The target is a fungal CoA-binding domain-containing protein.

Target sequence: MPGTPEAKTVFLRAPQFAVVGASKDQTKYGTKVLQWYLARDKTVTPVHPKEDELEGVKAVRALADLPDPSHTSVSIITNPKITLGLLEQAKALDIPSVWLQPGAEDETVIQFIKENGLEDRAIYGGPCVLVEGDGILKSVL

Starting minibinder sequence: EESIAERIIKRKFEKMKKLIDNPDNLFFVKKYFEYLLRKYGPPGSISEEAKKELKREKEIFEKEMLQ

Predicted complex (target, then binder):
Amino acid sequence: MPGTPEAKTVFLRAPQFAVVGASKDQTKYGTKVLQWYLARDKTVTPVHPKEDELEGVKAVRALADLPDPSHTSVSIITNPKITLGLLEQAKALDIPSVWLQPGAEDETVIQFIKENGLEDRAIYGGPCVLVEGDGILKSVL
Amino acid sequence: EESIAERIIKRKFEKMKKLIDNPDNLFFVKKYFEYLLRKYGPPGSISEEAKKELKREKEIFEKEMLQ
Repeated sequence: MPGTPEAKTVFLRAPQFAVVGASKDQTKYGTKVLQWYLARDKTVTPVHPKEDELEGVKAVRALADLPDPSHTSVSIITNPKITLGLLEQAKALDIPSVWLQPGAEDETVIQFIKENGLEDRAIYGGPCVLVEGDGILKSVL
Repeated sequence: EESIAERIIKRKFEKMKKLIDNPDNLFFVKKYFEYLLRKYGPPGSISEEAKKELKREKEIFEKEMLQ
């Protein structure tokens, strides 16, 4: 069951956020998602394999390096093969909520979510935080 | 006249359409458009999911306007 309004509310209530898929390119979708959090004064950490800093904030190399993974909601803007590895890590780290942006999942990723007990903490199937995030923040937060 | 479903699709897609200037985003934008078509159906139709989404958006809009 793709992201209900309740699941999106839980996601956005987190004290901290992470974005996987931002880069130095200001026009890329993942970087726009990072900018979305920063413009709303959210505590957000970019996760990037090589960059030490993105959009003026310190980046980490992996989800395991986040300051507090078990209290961090993670936005994922990656191709499905990379997404699959991130979900394995998110399960292992008890990351409470993940939001797969449009295009981050395929049939293999969706089957992993269903088979590994992640359905209640994964938003997937097409919803986009850039489109829906502000409405959710204003209605319940 | 434009149906309720068409208005929802256009409004939501407009926020993502700005990304099309970068070719690296096209895959994601296409996937978002496909999602909108699945969720809201062809123009002129309204699914139960679209009705629930419209009600939620209306409630959010009304709260914002009431200040």

All structures and binding outcomes described here are computed predictions, not experimental measurements.

Predicted binding to the target under F27->M, R56->K and I60->L is impaired relative to the starting design. On binder helix 2, M27 rests against target G103 as F27 did, but neighbouring F28 loses its contact with that glycine. On helix 3, K56 only grazes target P5, which R56 packed against, and position 60 has no stable contact with either side chain. The reduced packing may explain the result, and the starting design remains the running best.

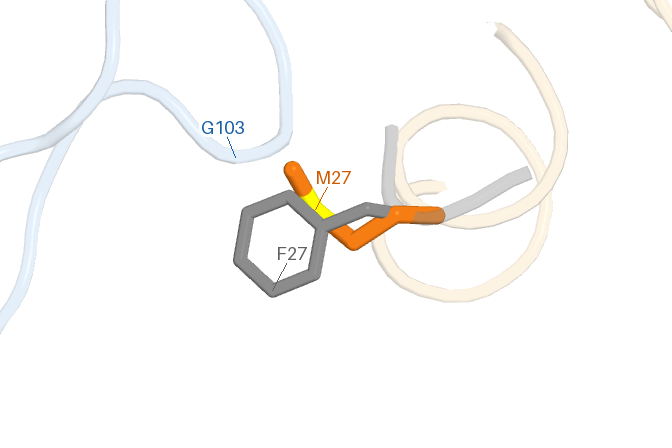
F27->M beside target G103, with the old side chain in gray, the new one in orange and the target in blue. The close-ups each come from a single predicted structure, whose polar contacts are dashed; the discussion ignores those that don't recur across predictions.

K15->L likely favors complex formation. This helix 1 position gives up a hydrogen bond to the backbone of target V131 but still packs against the valine, and binder E53 gains a salt bridge with target K8. Leucine plausibly suits the nonpolar valine better than a charged lysine does. L15 is carried forward.

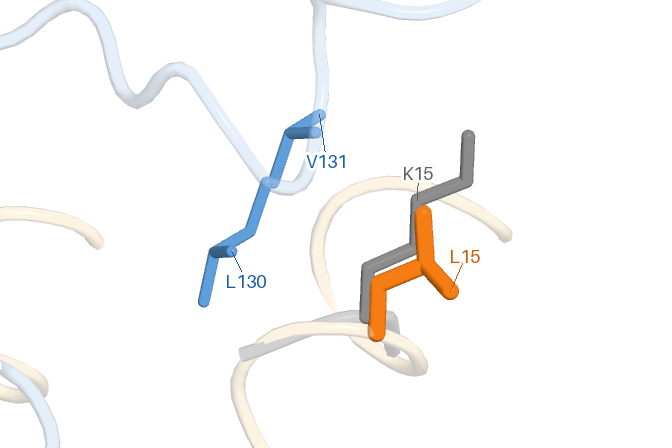
K15->L beside target L130 and V131.

When F28->R is introduced into the running best, predicted binding is weakened. The arginine on helix 2 keeps the phenylalanine's contacts with target Y29 and I77, and trades target G103 for packing and a backbone hydrogen bond at P102. Elsewhere, binder L19 gains target L130 while binder M16 loses target C128. In this pose, the new bond may not repay the cost of putting a charge where an aromatic ring sat. The mutant is set aside.

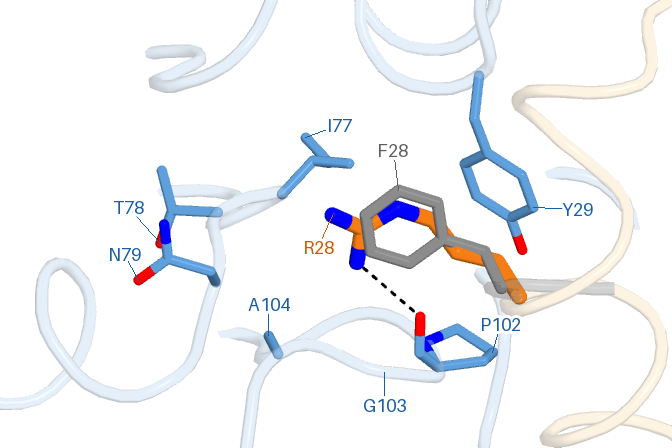
F28->R among target Y29, I77, P102 and G103.

Under F28->R, P43->S and E64->I together, binding is predicted to improve. The binder shifts, and its R28 now hydrogen bonds to the backbone of target T78 as well as P102. Binder I64 exchanges the glutamate's salt bridge with target K138 for packing against target L130, and its backbone bonds to target K32. Loop residue S43 has no lasting contact with the target.

Helix 3 also takes over surface from helix 1: binder E57 and I60 replace K12 and L15 on target V131, and binder F61 replaces M16 on target Y29. Since R28 alone is unfavorable, the gain requires at least one of its companions, more plausibly I64 at the interface. All three substitutions are kept.

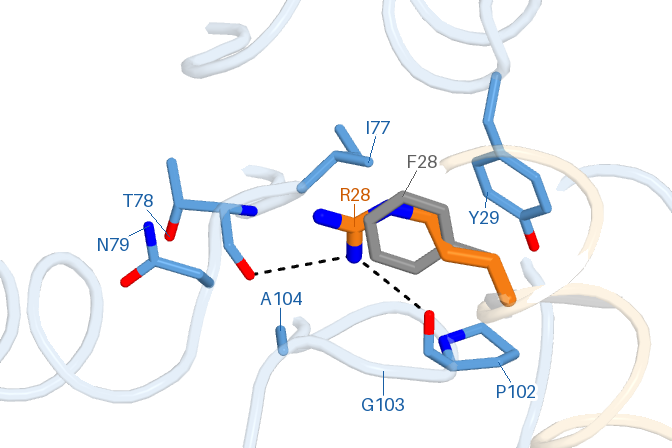
F28->R with target Y29, I77, T78 and P102.

The combination of N22->D, V29->T and I64->Y likely favors complex formation. In the binder loop before helix 2, N22 only brushed the target, whereas D22 lies against target K28 and forms a salt bridge with it. Binder Y64 retains the contacts with target K32 and L130 and also reaches W36, while position 29 has no stable contact before or after. Charge pairing and added aromatic packing probably outweigh the lost packing of binder R28 on target P102 and binder M65 on target K32. This mutant becomes the running best.

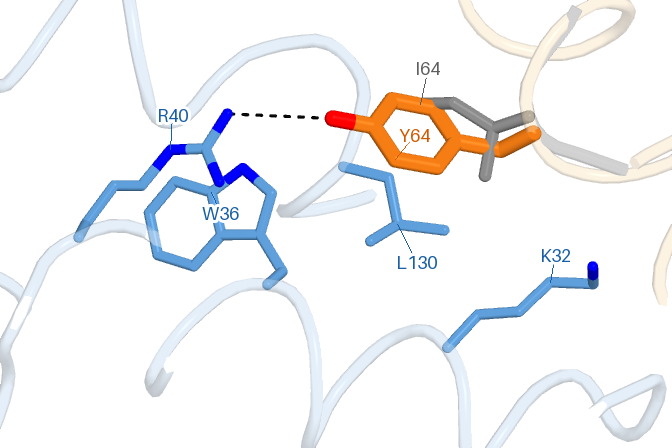
I64->Y beside target K32, W36, R40 and L130.

When N25->D, E57->Q and F61->W are introduced into the running best, modelled binding is greatly weakened. Binder D25 keeps the hydrogen bond to the backbone of target Y29 but loses the one to T27, consistent with aspartate lacking asparagine's donor group. Binder Q57 leaves target V131, and W61 holds none of the phenylalanine's contacts with target Y29, C128 and V131, perhaps because it is too bulky. The pose shifts to bring helix 1 back onto the target, and none of the substitutions is kept.

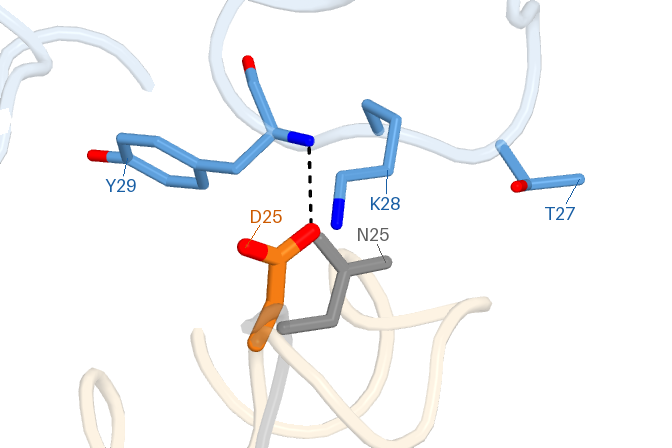
N25->D next to target T27, K28 and Y29.

Predicted binding under R28->L, E57->D and Y64->R is severely impaired. The mutant cannot be placed reliably on the target, so only the old contacts offer an explanation. Leucine cannot make the side-chain hydrogen bonds of binder R28 to target T78 and P102, and arginine at binder position 64 would bring a positive charge near target K32. The running best is unchanged.

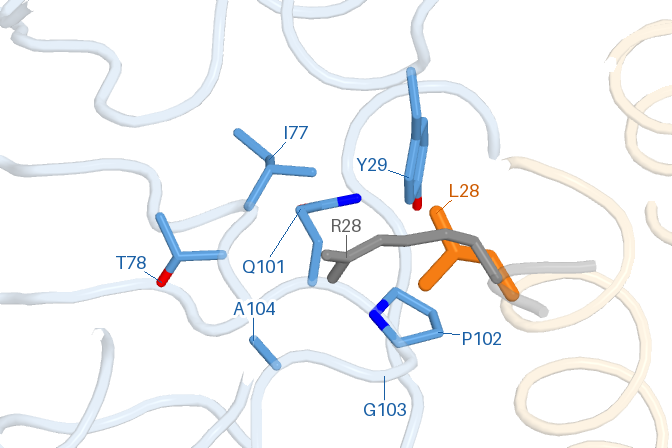
R28->L with target Y29, I77, T78 and P102.

The reversion D22->N likely disfavors complex formation by a wide margin. Binder N22 touches and hydrogen bonds to target T27 in place of the salt bridge with target K28. The pose shifts, with binder E57 and I60 leaving target V131, binder K12 returning to it, and binder R28 losing its bond to target T78. This single substitution isolates the value of D22 and suggests that its charge helps hold the whole binder in position. D22 stays.

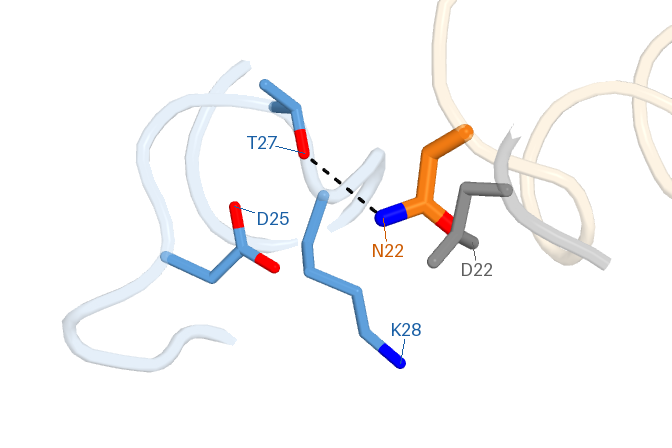
D22->N near target D25, T27 and K28.

When D22->A, Y35->M and R38->K enter the running best, binding is expected to be much weaker, and no dependable pose emerges. Alanine removes the charge that pairs with target K28, which may be damaging enough in view of the N22 mutant. The other substitutions could disturb helix 2, where binder Y35 covers target G126 and P127 and binder R38 bonds to the backbone of target G125. The mutant is discarded.

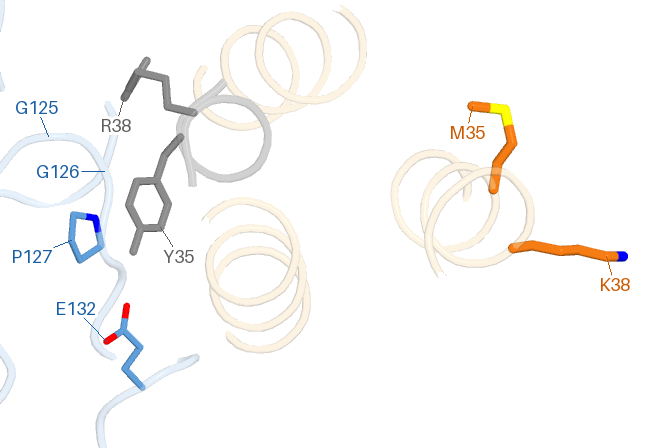
Y35->M and R38->K near target G125, G126 and P127, with the mutant laid onto the pose of the running best.

Computed binding under K31->F, F61->L and Y64->L is strongly impaired, and the mutant's position on the target is uncertain. In the running best, binder K31 lies along target P102 and G103, while the rings of binder F61 and Y64 cover a largely nonpolar surface that includes target Y29, W36, L130 and V131. Leucines may be too small to fill the same space, although their effect cannot be separated from that of F31. None is retained.

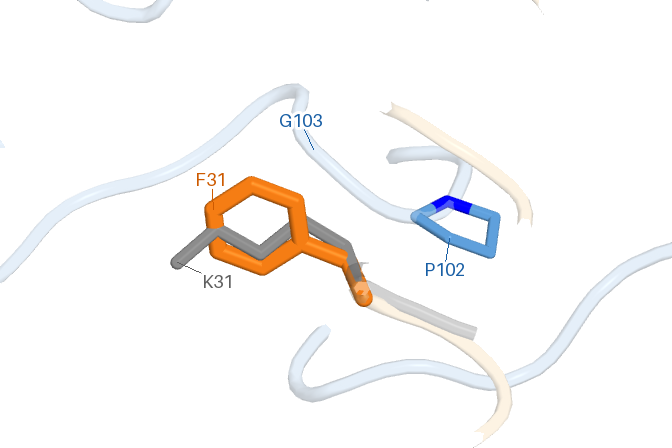
K31->F beside target P102 and G103.

Together, D24->Y, F27->M and Y35->F likely disfavor complex formation to a large degree. No reliable pose is available, and the old contacts do not clearly explain so large a loss. Binder D24 only skims target K28, while binder F27 and Y35 rest on target loops at G103 and at G126 and P127, respectively. Flat rings often suit glycine-rich surfaces, but F35 keeps its ring and loses only a hydroxyl. The running best stands.

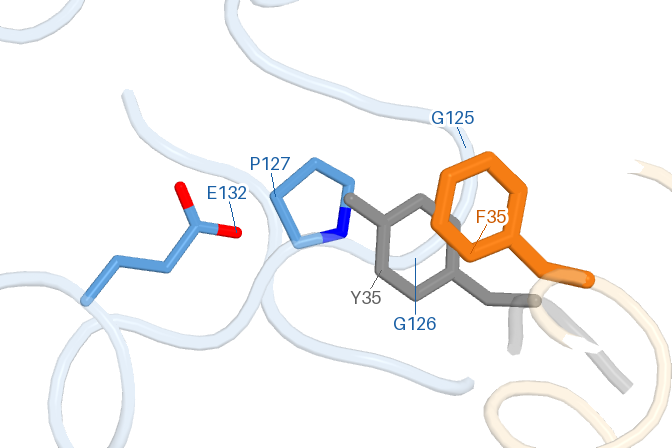
Y35->F near target G125, G126 and P127, with the mutant superimposed on the pose of the running best.

When D22->K, F27->Y and Y32->F are introduced, predicted binding is sharply weakened. The aromatic exchanges preserve their contacts, binder Y27 with target G103 and binder F32 with target P102, C128 and V131. Binder K22, however, loses the salt bridge and hardly reaches target T27, and in the shifted pose binder F61 leaves target Y29. Reversing the charge next to target K28 is the most plausible cause, and the mutant is dropped.

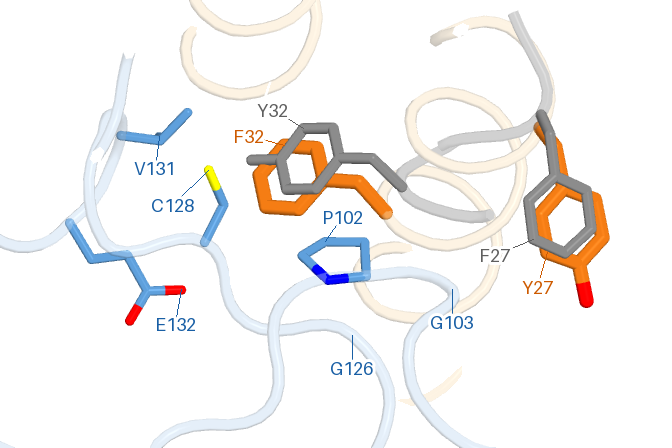
Y32->F and F27->Y with target P102, G103, C128 and V131.

Binding under R28->F, I60->T and Y64->E is predicted to be heavily impaired. Binder F28 touches only target Y29 and cannot supply the arginine's hydrogen bonds, while T60 and E64 on helix 3 lose stable contact altogether. The binder shifts, returning helix 1 to target C128 and V131 and breaking the D22 salt bridge. Phenylalanine was preferable at position 28 in the earlier pose, so the value of arginine may depend on helix 3 being engaged. These substitutions are not carried forward.

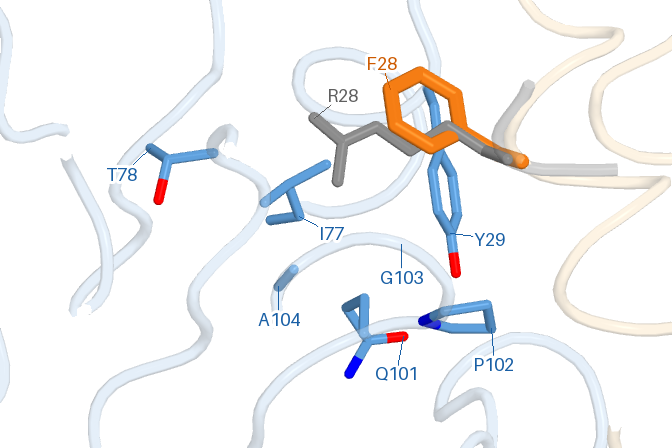
R28->F among target Y29, I77, T78 and P102.

M65->R likely makes complex formation much less favorable. Binder M65 packs against target Y29, whereas R65 finds no steady partner. As the pose moves, binder F61 loses target C128 and V131, the backbone of binder Q67 loses its bond to target K32, and binder E53 approaches the like-charged target E132. A charge appears to be poorly tolerated in this nonpolar cluster, and M65 is retained.

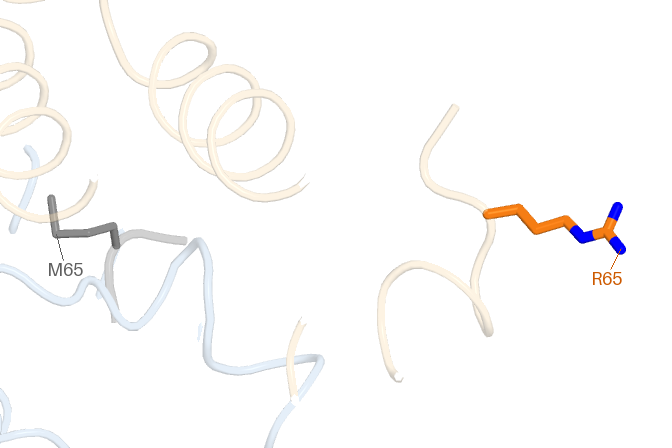
M65->R, with the old binder laid onto the new pose and no target residue close enough to be drawn.

When D24->Q, N25->H and Y32->R are placed in the running best, computed binding is far weaker, with no trustworthy pose. Histidine may not reproduce the geometry by which binder N25 bonds to the backbone of target T27 and Y29. Binder R32 would also put a charge against target P102, C128 and V131, where tyrosine offers a ring. The mutant is not adopted.

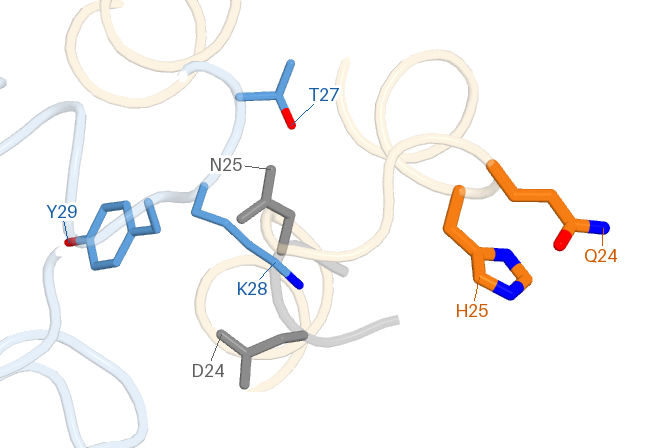
N25->H and D24->Q beside target T27, K28 and Y29, with the mutant overlaid on the pose of the running best.

Modelled binding under R28->A, K31->I and R38->W is greatly impaired, and the arrangement of the complex is unresolved. Alanine is too short to replace binder R28 against target Y29, I77 and T78, and branched I31 may fit poorly over target P102 and G103. Bulky W38 is unlikely to mimic the arginine's bond to target G125. Any of these could contribute, and the running best is kept.

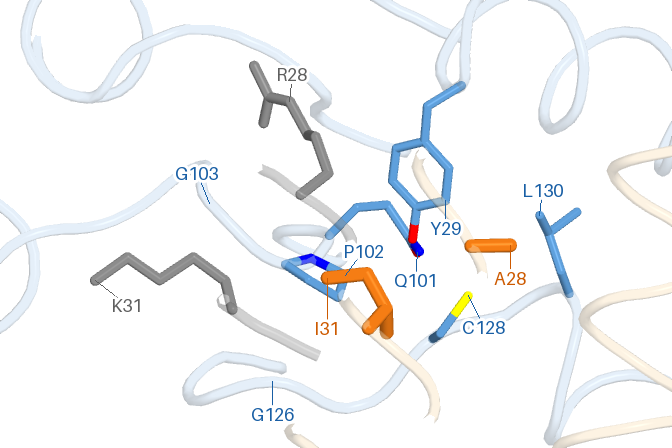
R28->A and K31->I near target Y29, P102 and G103, with the mutant laid onto the pose of the running best.

The combination of N25->I, R28->E and Y64->Q likely disfavors complex formation strongly. Binder I25 loses stable contact, and binder E28 retains only packing against target Y29. Binder Q64 still touches target L130 but not W36 or K32, and the salt bridge from binder D22 also disappears. Neither isoleucine nor glutamate offers a side-chain donor to the target's loop backbone, which probably accounts for part of the loss. The mutant is set aside.

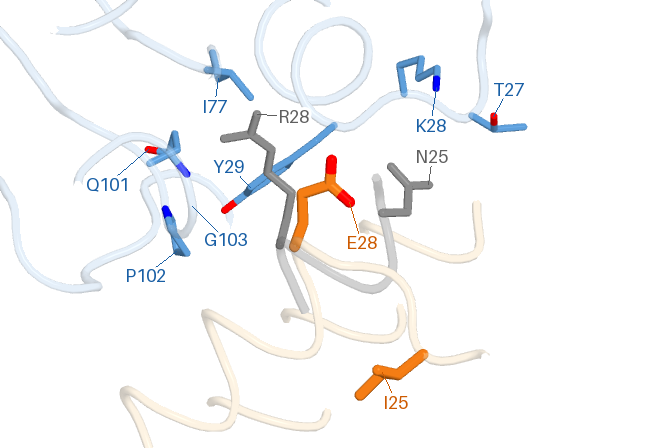
R28->E and N25->I with target T27, K28, Y29, I77 and P102.

The best design overall carries K15->L, N22->D, F28->R, V29->T, P43->S and E64->Y, the last by way of isoleucine. It is predicted to bind far better than the starting design, and its interface is modelled with confidence.

Final sequence: EESIAERIIKRKFELMKKLIDDPDNLFRTKKYFEYLLRKYGPSGSISEEAKKELKREKEIFEKYMLQ

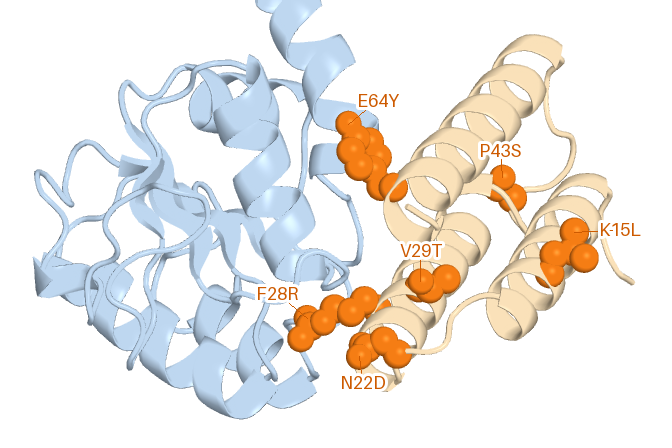
The whole final complex, with the target in pale blue, the binder in pale orange and the side chains that differ from the start as orange spheres.

The predictions favor a binder that meets this target with helices 2 and 3 and places an acidic side chain at position 22, opposite target K28. On helix 2, they favor hydrogen bond donors for the target's exposed backbone: N25 for target T27 and Y29, R28 for target T78 and P102, and R38 for target G125. R28 is favored only with helix 3 engaged. Binder F27, K31, Y32 and Y35 add mostly aromatic packing over the target loops around G103 and P127. On helix 3, the preference is for large nonpolar or aromatic side chains, with I60, F61, Y64 and M65 covering target Y29, W36, C128, L130 and V131.

The evidence is most direct for binder D22 and M65, each tested by a single substitution, while the other preferences in this pose are inferred from contacts and combined substitutions. The predictions argue against neutralizing or reversing the charge at binder position 22, removing the donors at 25 and 28, and putting charged or smaller side chains on the nonpolar face of helix 3.